# Shaping a nanobody interface against a HicB-like antitoxin

The target was a bacterial protein containing a HicB-like antitoxin domain.

Target sequence: MNENYIYPIKIKKEEGVFLITFPDFPEQMTEAEEESGVIRSAQEVLALCIIENEEQGIENPEPSMESALELEKGEKIVYVHVWMPYFRTITKEIYVKKTLTIPQRLDLLAKEKNINFSAVLVNGLKQELGLIDVQQQALDLARELRQELERFRTVREAFEKDRNTD

Starting nanobody sequence: QVQLVESGGGLVQAGGTLKLSCAASGSIASFNAMAWYRQAPGKQRELVASITLLGGTDYADSVKGRFTISKDNAENTLYLRMNSLKPEDTAVYYCKARRSIGLKSYPYWGQGTQVTVSS

Predicted starting complex, target first:
Amino acid sequence: MNENYIYPIKIKKEEGVFLITFPDFPEQMTEAEEESGVIRSAQEVLALCIIENEEQGIENPEPSMESALELEKGEKIVYVHVWMPYFRTITKEIYVKKTLTIPQRLDLLAKEKNINFSAVLVNGLKQELGLIDVQQQALDLARELRQELERFRTVREAFEKDRNTD
Amino acid sequence: QVQLVESGGGLVQAGGTLKLSCAASGSIASFNAMAWYRQAPGKQRELVASITLLGGTDYADSVKGRFTISKDNAENTLYLRMNSLKPEDTAVYYCKARRSIGLKSYPYWGQGTQVTVSS
């Protein structure tokens, strides 16, 4: 079921706020004004990351085990549950409409290829705002490679079991 | 450069209502969080209410049920609706926003608006 996720977060109080980082989404960080806001702030970031991966056809990472995490002084680990039906609903409410004009030739070509105009615009804006970089692309590729190797191992193990039982 | 400008403060009798606004010079959709703080004379600045990127709210115990924080991304404005005002709500109210750039978080503050609640 892809509707429930649990991920660790790291929390550190610094300069009057609670800083939140995400071991399984290392490019992400957020903050809360008080400890009571930490869980909600973390859930929002995780939900947005999960939605982005779904839109890109990328599998979400397996949650890191606590034993595999390195903690700096003053950091704490908390596991956060994300129920996606709620967050899918409220993220629809934060999209804004933009009315734009583009050259007619680009419009016709894009429609012929069934291009999602909103997706292209969002990705372009992320690039212009510096929210996507080469280092993150390399990390995403490495993650995909590790997941393909794990899938290969799992398929091989299943295949070997079938051979042994027959 | 981000600028935050509060408005809507003033003098009101106990039990009254005020609505504070905080206009931002940039898109408020770019902030990880926004909040209202207040500072009474001789006291430390304290958190009143906060709102997350996706609209999650949190309130100080002293204002729960009386104050409502909200934002309007289309109007680039953060709001604080204050009902059932008490003399102890008298303070300068500040708008705060935080933006993350890379792995660093940057706070921005408004100049404040005075709220005075008479008994």

All structures and effects of sequence changes were computed predictions, not measurements.

## The CDR loops at target E31 and E44

Round 1 changed the binder by F31M, L54F and K104S. Only L54 had steady contacts, hydrogen-bonding through its backbone to target E44 and resting against target E44, L48, I90, T91 and I94. In this binder, the changes sharply reduced predicted binding. No reliable pose emerged. Phenylalanine may have fitted the helical patch poorly, though its effect was not isolated.

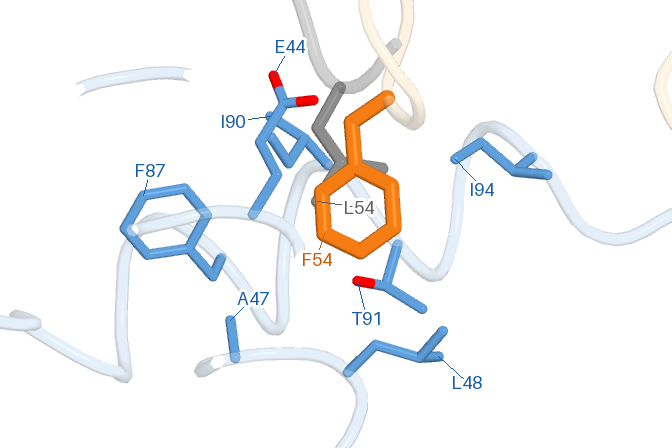
Binder L54F near target E44, L48, I90 and T91, with the old side chain gray, the new one orange and target residues blue. The close-ups each come from a single predicted structure, whose polar contacts are dashed; the description keeps to bonds found in a majority of the models.

Round 2 made N32D and R98I in the starting binder, where both residues touched target E31 and R98 also met target V17. The variant showed a large loss of predicted affinity. It could not be placed confidently, perhaps because adding an acid and removing a base beside a glutamate created repulsion.

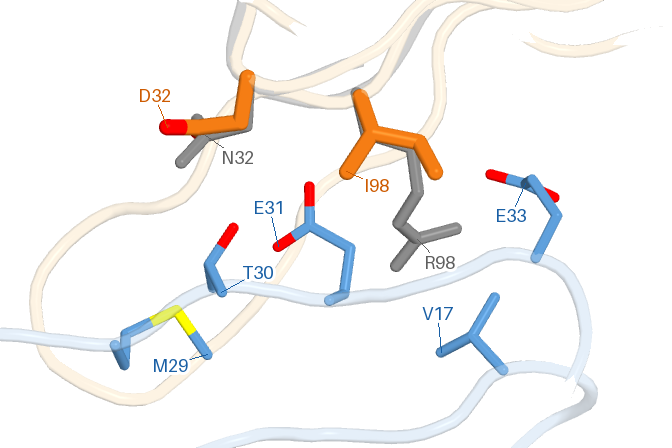
Binder R98I and N32D, laid onto the earlier pose, near target V17, M29 and E31.

Round 3 tried F31L, R99L and K104R, at binder positions without lasting target contacts. As a result, predicted affinity was lost. The new residues made no steady contacts either; the pose shifted, but the contacts did not explain the loss.

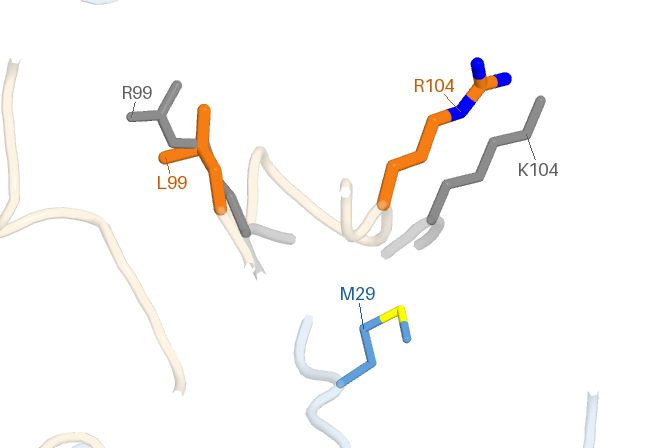
Binder K104R and R99L with target M29.

Round 4 paired L103F with S105L. Both binder residues lay against target M29, and S105 hydrogen-bonded to target E31. The changes left modelled binding about as it was, and the starting design remained the running best. F103 now met target P26 and E27, L105 covered target L19, M29 and E31, and binder K96 lost its packing against target E33. Added nonpolar contact may have offset the missing hydrogen bond.

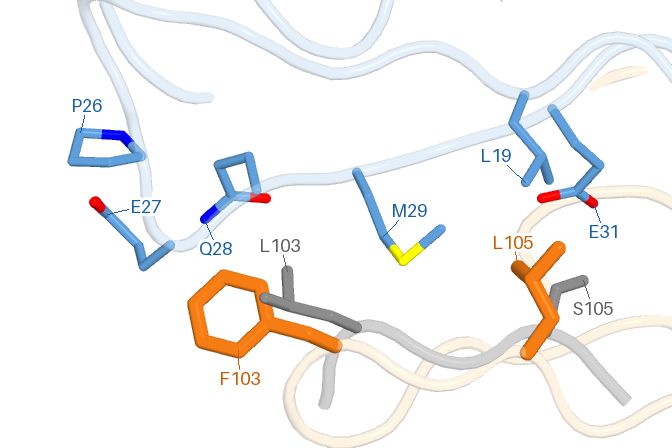
Binder L103F and S105L near target L19, P26, E27, M29 and E31.

## The target surface from E27 to S41

Round 5 combined T52Y, S100R and I101R. Binder T52 hydrogen-bonded to target E44, S100 grazed target M29 and E31, and I101 had no steady partner. By the model's reckoning, the variant was a stronger binder, and it became the running best. Y52 lay against target A32, G37 and S41, while R100 hydrogen-bonded to target Q28 and the E27 backbone. R101 found no firm contact. The longer reach of Y52 and R100 probably helped, although their contributions could not be separated.

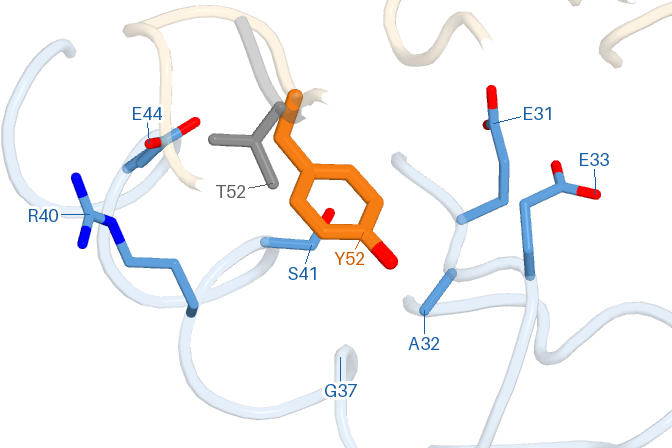
Binder T52Y near target A32, G37, S41 and E44.

Round 6 introduced D58Y and K96N. Binder D58 hydrogen-bonded to target S36 and the G37 backbone, close to the like-charged target E34, while K96 formed a salt bridge with target E33. In this binder, the pair greatly reduced expected binding. No dependable pose remained. Losing the salt bridge and hydrogen bonds may have outweighed any relief of repulsion.

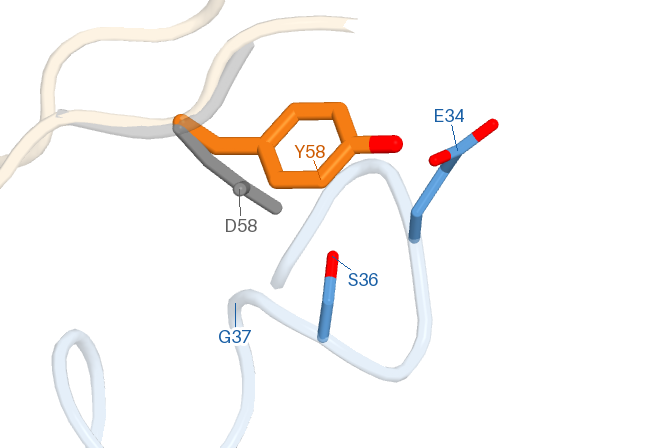
Binder D58Y, laid onto the earlier pose, near target E34, S36 and G37.

Round 7 made N32T and G102R. Binder N32 touched target T30 and hydrogen-bonded to target E31 and the M29 backbone; G102 only brushed target M29. The variant showed a gain in predicted affinity and was carried forward. In a shifted pose, T32 hydrogen-bonded to target T30 and touched target V45. R102 lay along target T21, E27 and M29, pairing backbones with E27, and the backbone of binder G55 gained a bond to target E44. Either change could have improved the fit.

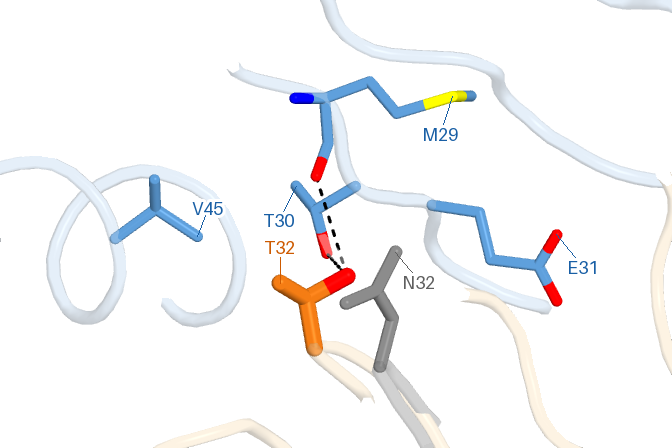
Binder N32T near target M29, T30, E31 and V45.

Round 8 tried A35I, G55D and R102M. Binder A35 touched target E33, the G55 backbone bonded to target E44, and R102 spanned target T21, E27 and M29. As a result of these changes, much predicted affinity was lost. The pose was uncertain. Aspartate beside target E44, extra bulk beside E33 and the loss of positive charge near E27 were all plausible causes.

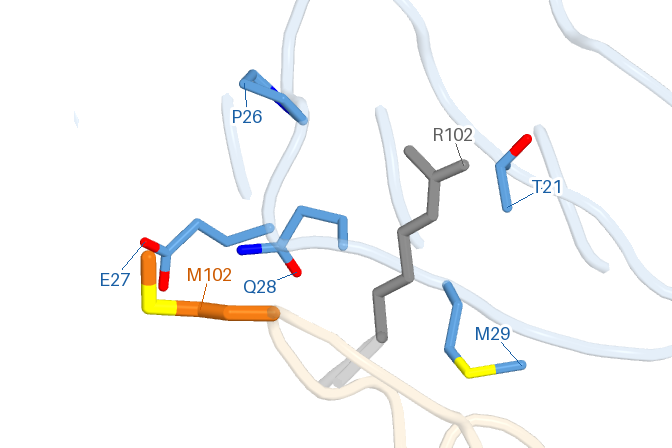
Binder R102M, laid onto the earlier pose, near target T21, E27 and M29.

Round 9 paired S50L with S105R. Binder S50 skimmed target E33, and S105 rested on target M29. Their effect on modelled binding was to weaken it severely. No convincing pose was found. Since position 105 had accepted leucine in round 4, the trouble may have been arginine's length or charge there, or crowding at position 50.

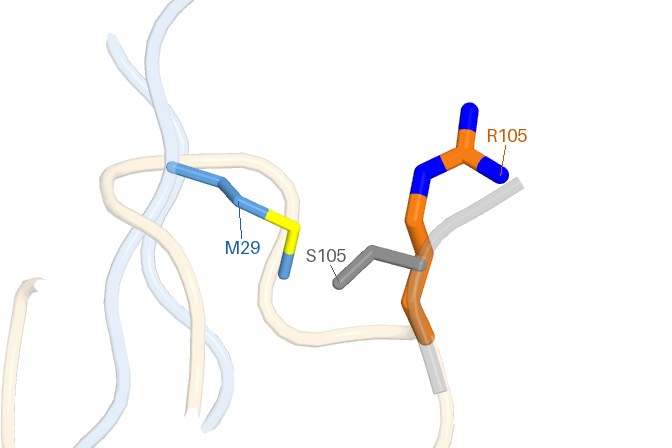
Binder S105R, laid onto the earlier pose, beside target M29.

## The CDR2 turn and the neighboring loops

Round 10 combined G56S, R101Y and R102G. The backbone of binder G56 bonded to target E44, R101 grazed target E27 and M29, and R102 lay against both and target T21. By the model's reckoning, this was a weaker binder than the running best. The pose moved: S56 touched target R40 and added a bond to target E44, but Y101 had no steady contact, G102 scarcely reached target M29, and binder T32 lost its packing against target T30. Removing R102 may have loosened this edge of the interface.

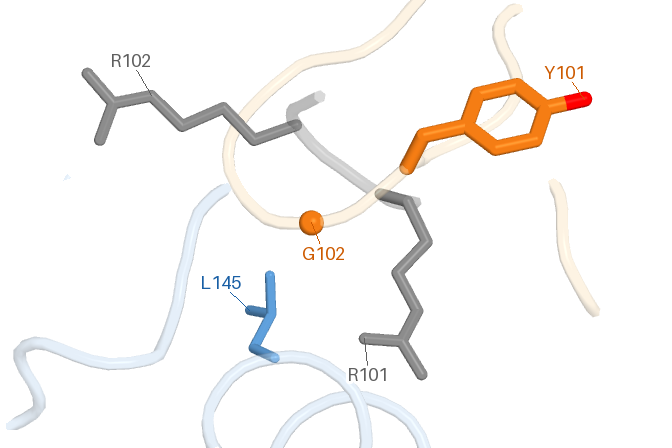
Binder R102G and R101Y with target L145, the old binder laid onto the new pose.

Round 11 made G55Y, D58G and R101K. Binder G55 bonded through its backbone to target E44, D58 by now only skimmed target S36 and G37, and R101 brushed target E27 and M29. In this binder, the changes cut predicted binding sharply. No trustworthy pose emerged. Together with round 8, this suggested that the turn needed glycine's small size or flexibility at position 55.

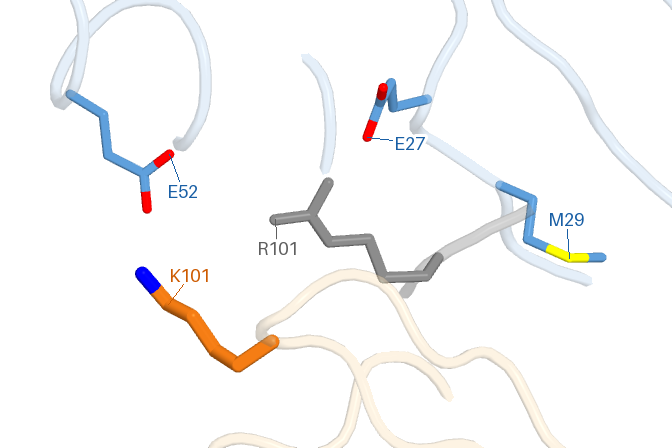
Binder R101K, laid onto the earlier pose, near target E27, M29 and E52.

Round 12 tried A33T and R99A. Binder A33 sat against target E31, while R99 hardly met target M29. The variant brought a predicted affinity gain and became the running best. T33 kept the packing and hydrogen-bonded to target T30, S41 and the E31 backbone; A99 remained marginal. Threonine's hydroxyl probably suited this polar site, though the change was not tested alone.

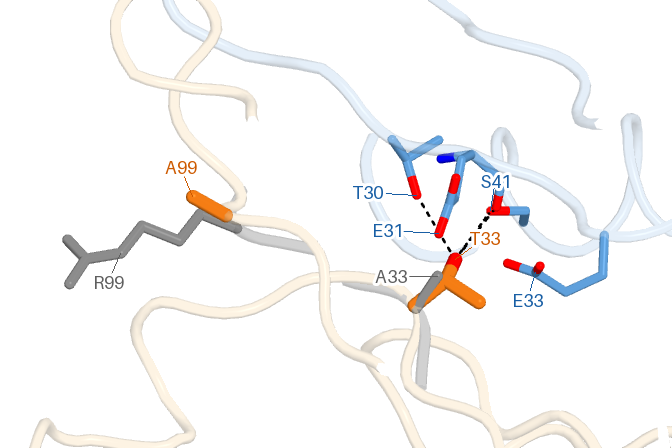
Binder A33T and R99A with target T30, E31, E33 and S41.

Round 13 introduced G56W and R100G. The backbone of binder G56 bonded to target E44, while R100 hydrogen-bonded to target Q28 and M29 and formed a salt bridge with target E52. As a result, computed affinity fell. In a shifted pose, W56 met target G37 and R40, but binder positions 55 and 56 both lost their bonds to target E44. G100 kept only the backbone bond to target M29. The new packing apparently could not replace these polar contacts.

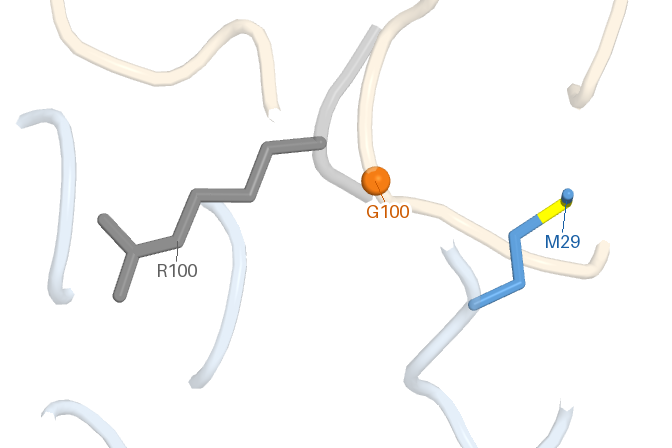
Binder R100G beside target M29, the old binder laid onto the new pose.

Round 14 paired R98K with R100Q. Binder R98 lay across target L19 and M29 and formed a salt bridge with target E31; R100 engaged target Q28, M29 and E52. What the pair did to predicted binding was weaken it greatly. The complex could not be modelled confidently. Lysine preserved the charge at 98, so arginine's shape there, or the charge at 100, may have mattered.

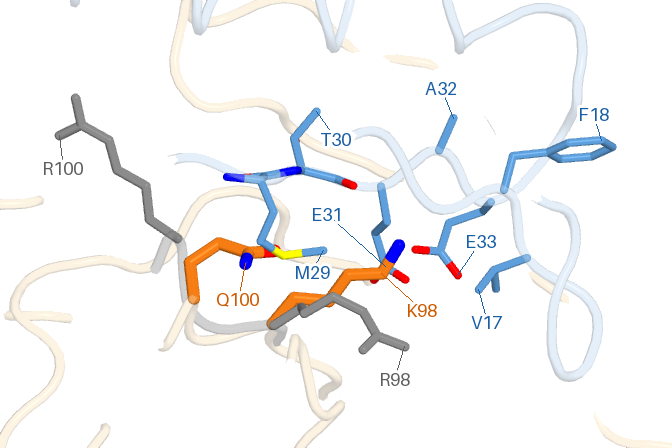
Binder R100Q and R98K, laid onto the earlier pose, near target V17, M29 and E31.

Round 15 made L54F and R101Y. Binder L54 bonded through its backbone to target E44 and touched target L48 and T91, while R101 grazed target E27 and M29. By the model's reckoning, the variant bound far more weakly than the running best. F54 reached target F87, I90, T91 and I94, and Y101 touched target Q28, but binder G55 and G56 lost their bonds to target E44. The ring may have displaced the turn, consistent with round 1, although R101Y had also appeared in a variant predicted to be weaker.

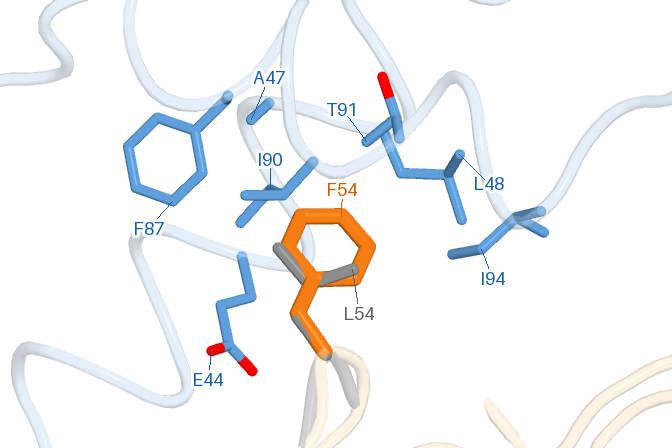
Binder L54F near target E44, F87, I90, T91 and I94, the old binder laid onto the new pose.

## The whole interface

The best design came from round 12 and carried N32T, A33T, T52Y, R99A, S100R, I101R and G102R. Its interface was modelled confidently, and its predicted binding was far better than at the start.

Final nanobody sequence: QVQLVESGGGLVQAGGTLKLSCAASGSIASFTTMAWYRQAPGKQRELVASIYLLGGTDYADSVKGRFTISKDNAENTLYLRMNSLKPEDTAVYYCKARARRRLKSYPYWGQGTQVTVSS

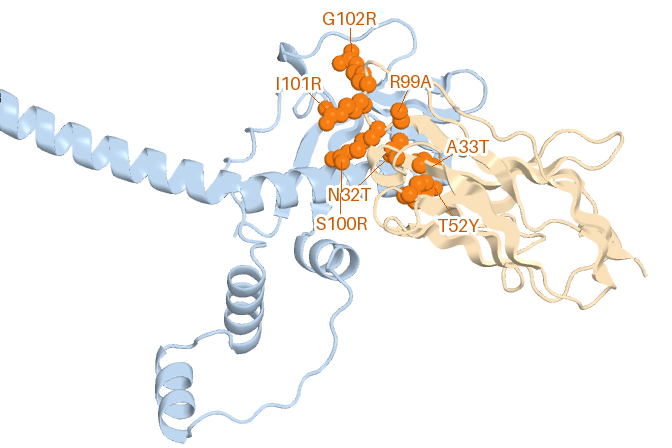
The final complex, with the target pale blue, the binder pale orange and side chains that differ from the start as orange spheres.

The predictions favored positive binder side chains placed against the target's acids: K96 at target E31 and E33, R98 at target E31, and R100 at target E52, with binder R102 lying along target T21 and M29. In CDR1, they favored small hydroxyl-bearing residues, T32 and T33, bonding to target T30. In CDR2, they favored aromatic Y52 against target R40 and S41, followed by L53, L54, G55 and G56, whose backbone cradled target E44. Framework Y37 and L47, never varied, covered target E33.

They disfavored variants that put aromatic bulk at binder positions 54 to 56, added acids near target E31 or E44, or replaced the contacting lysine and arginines. Because changes always came in groups, each single-position preference remained an inference.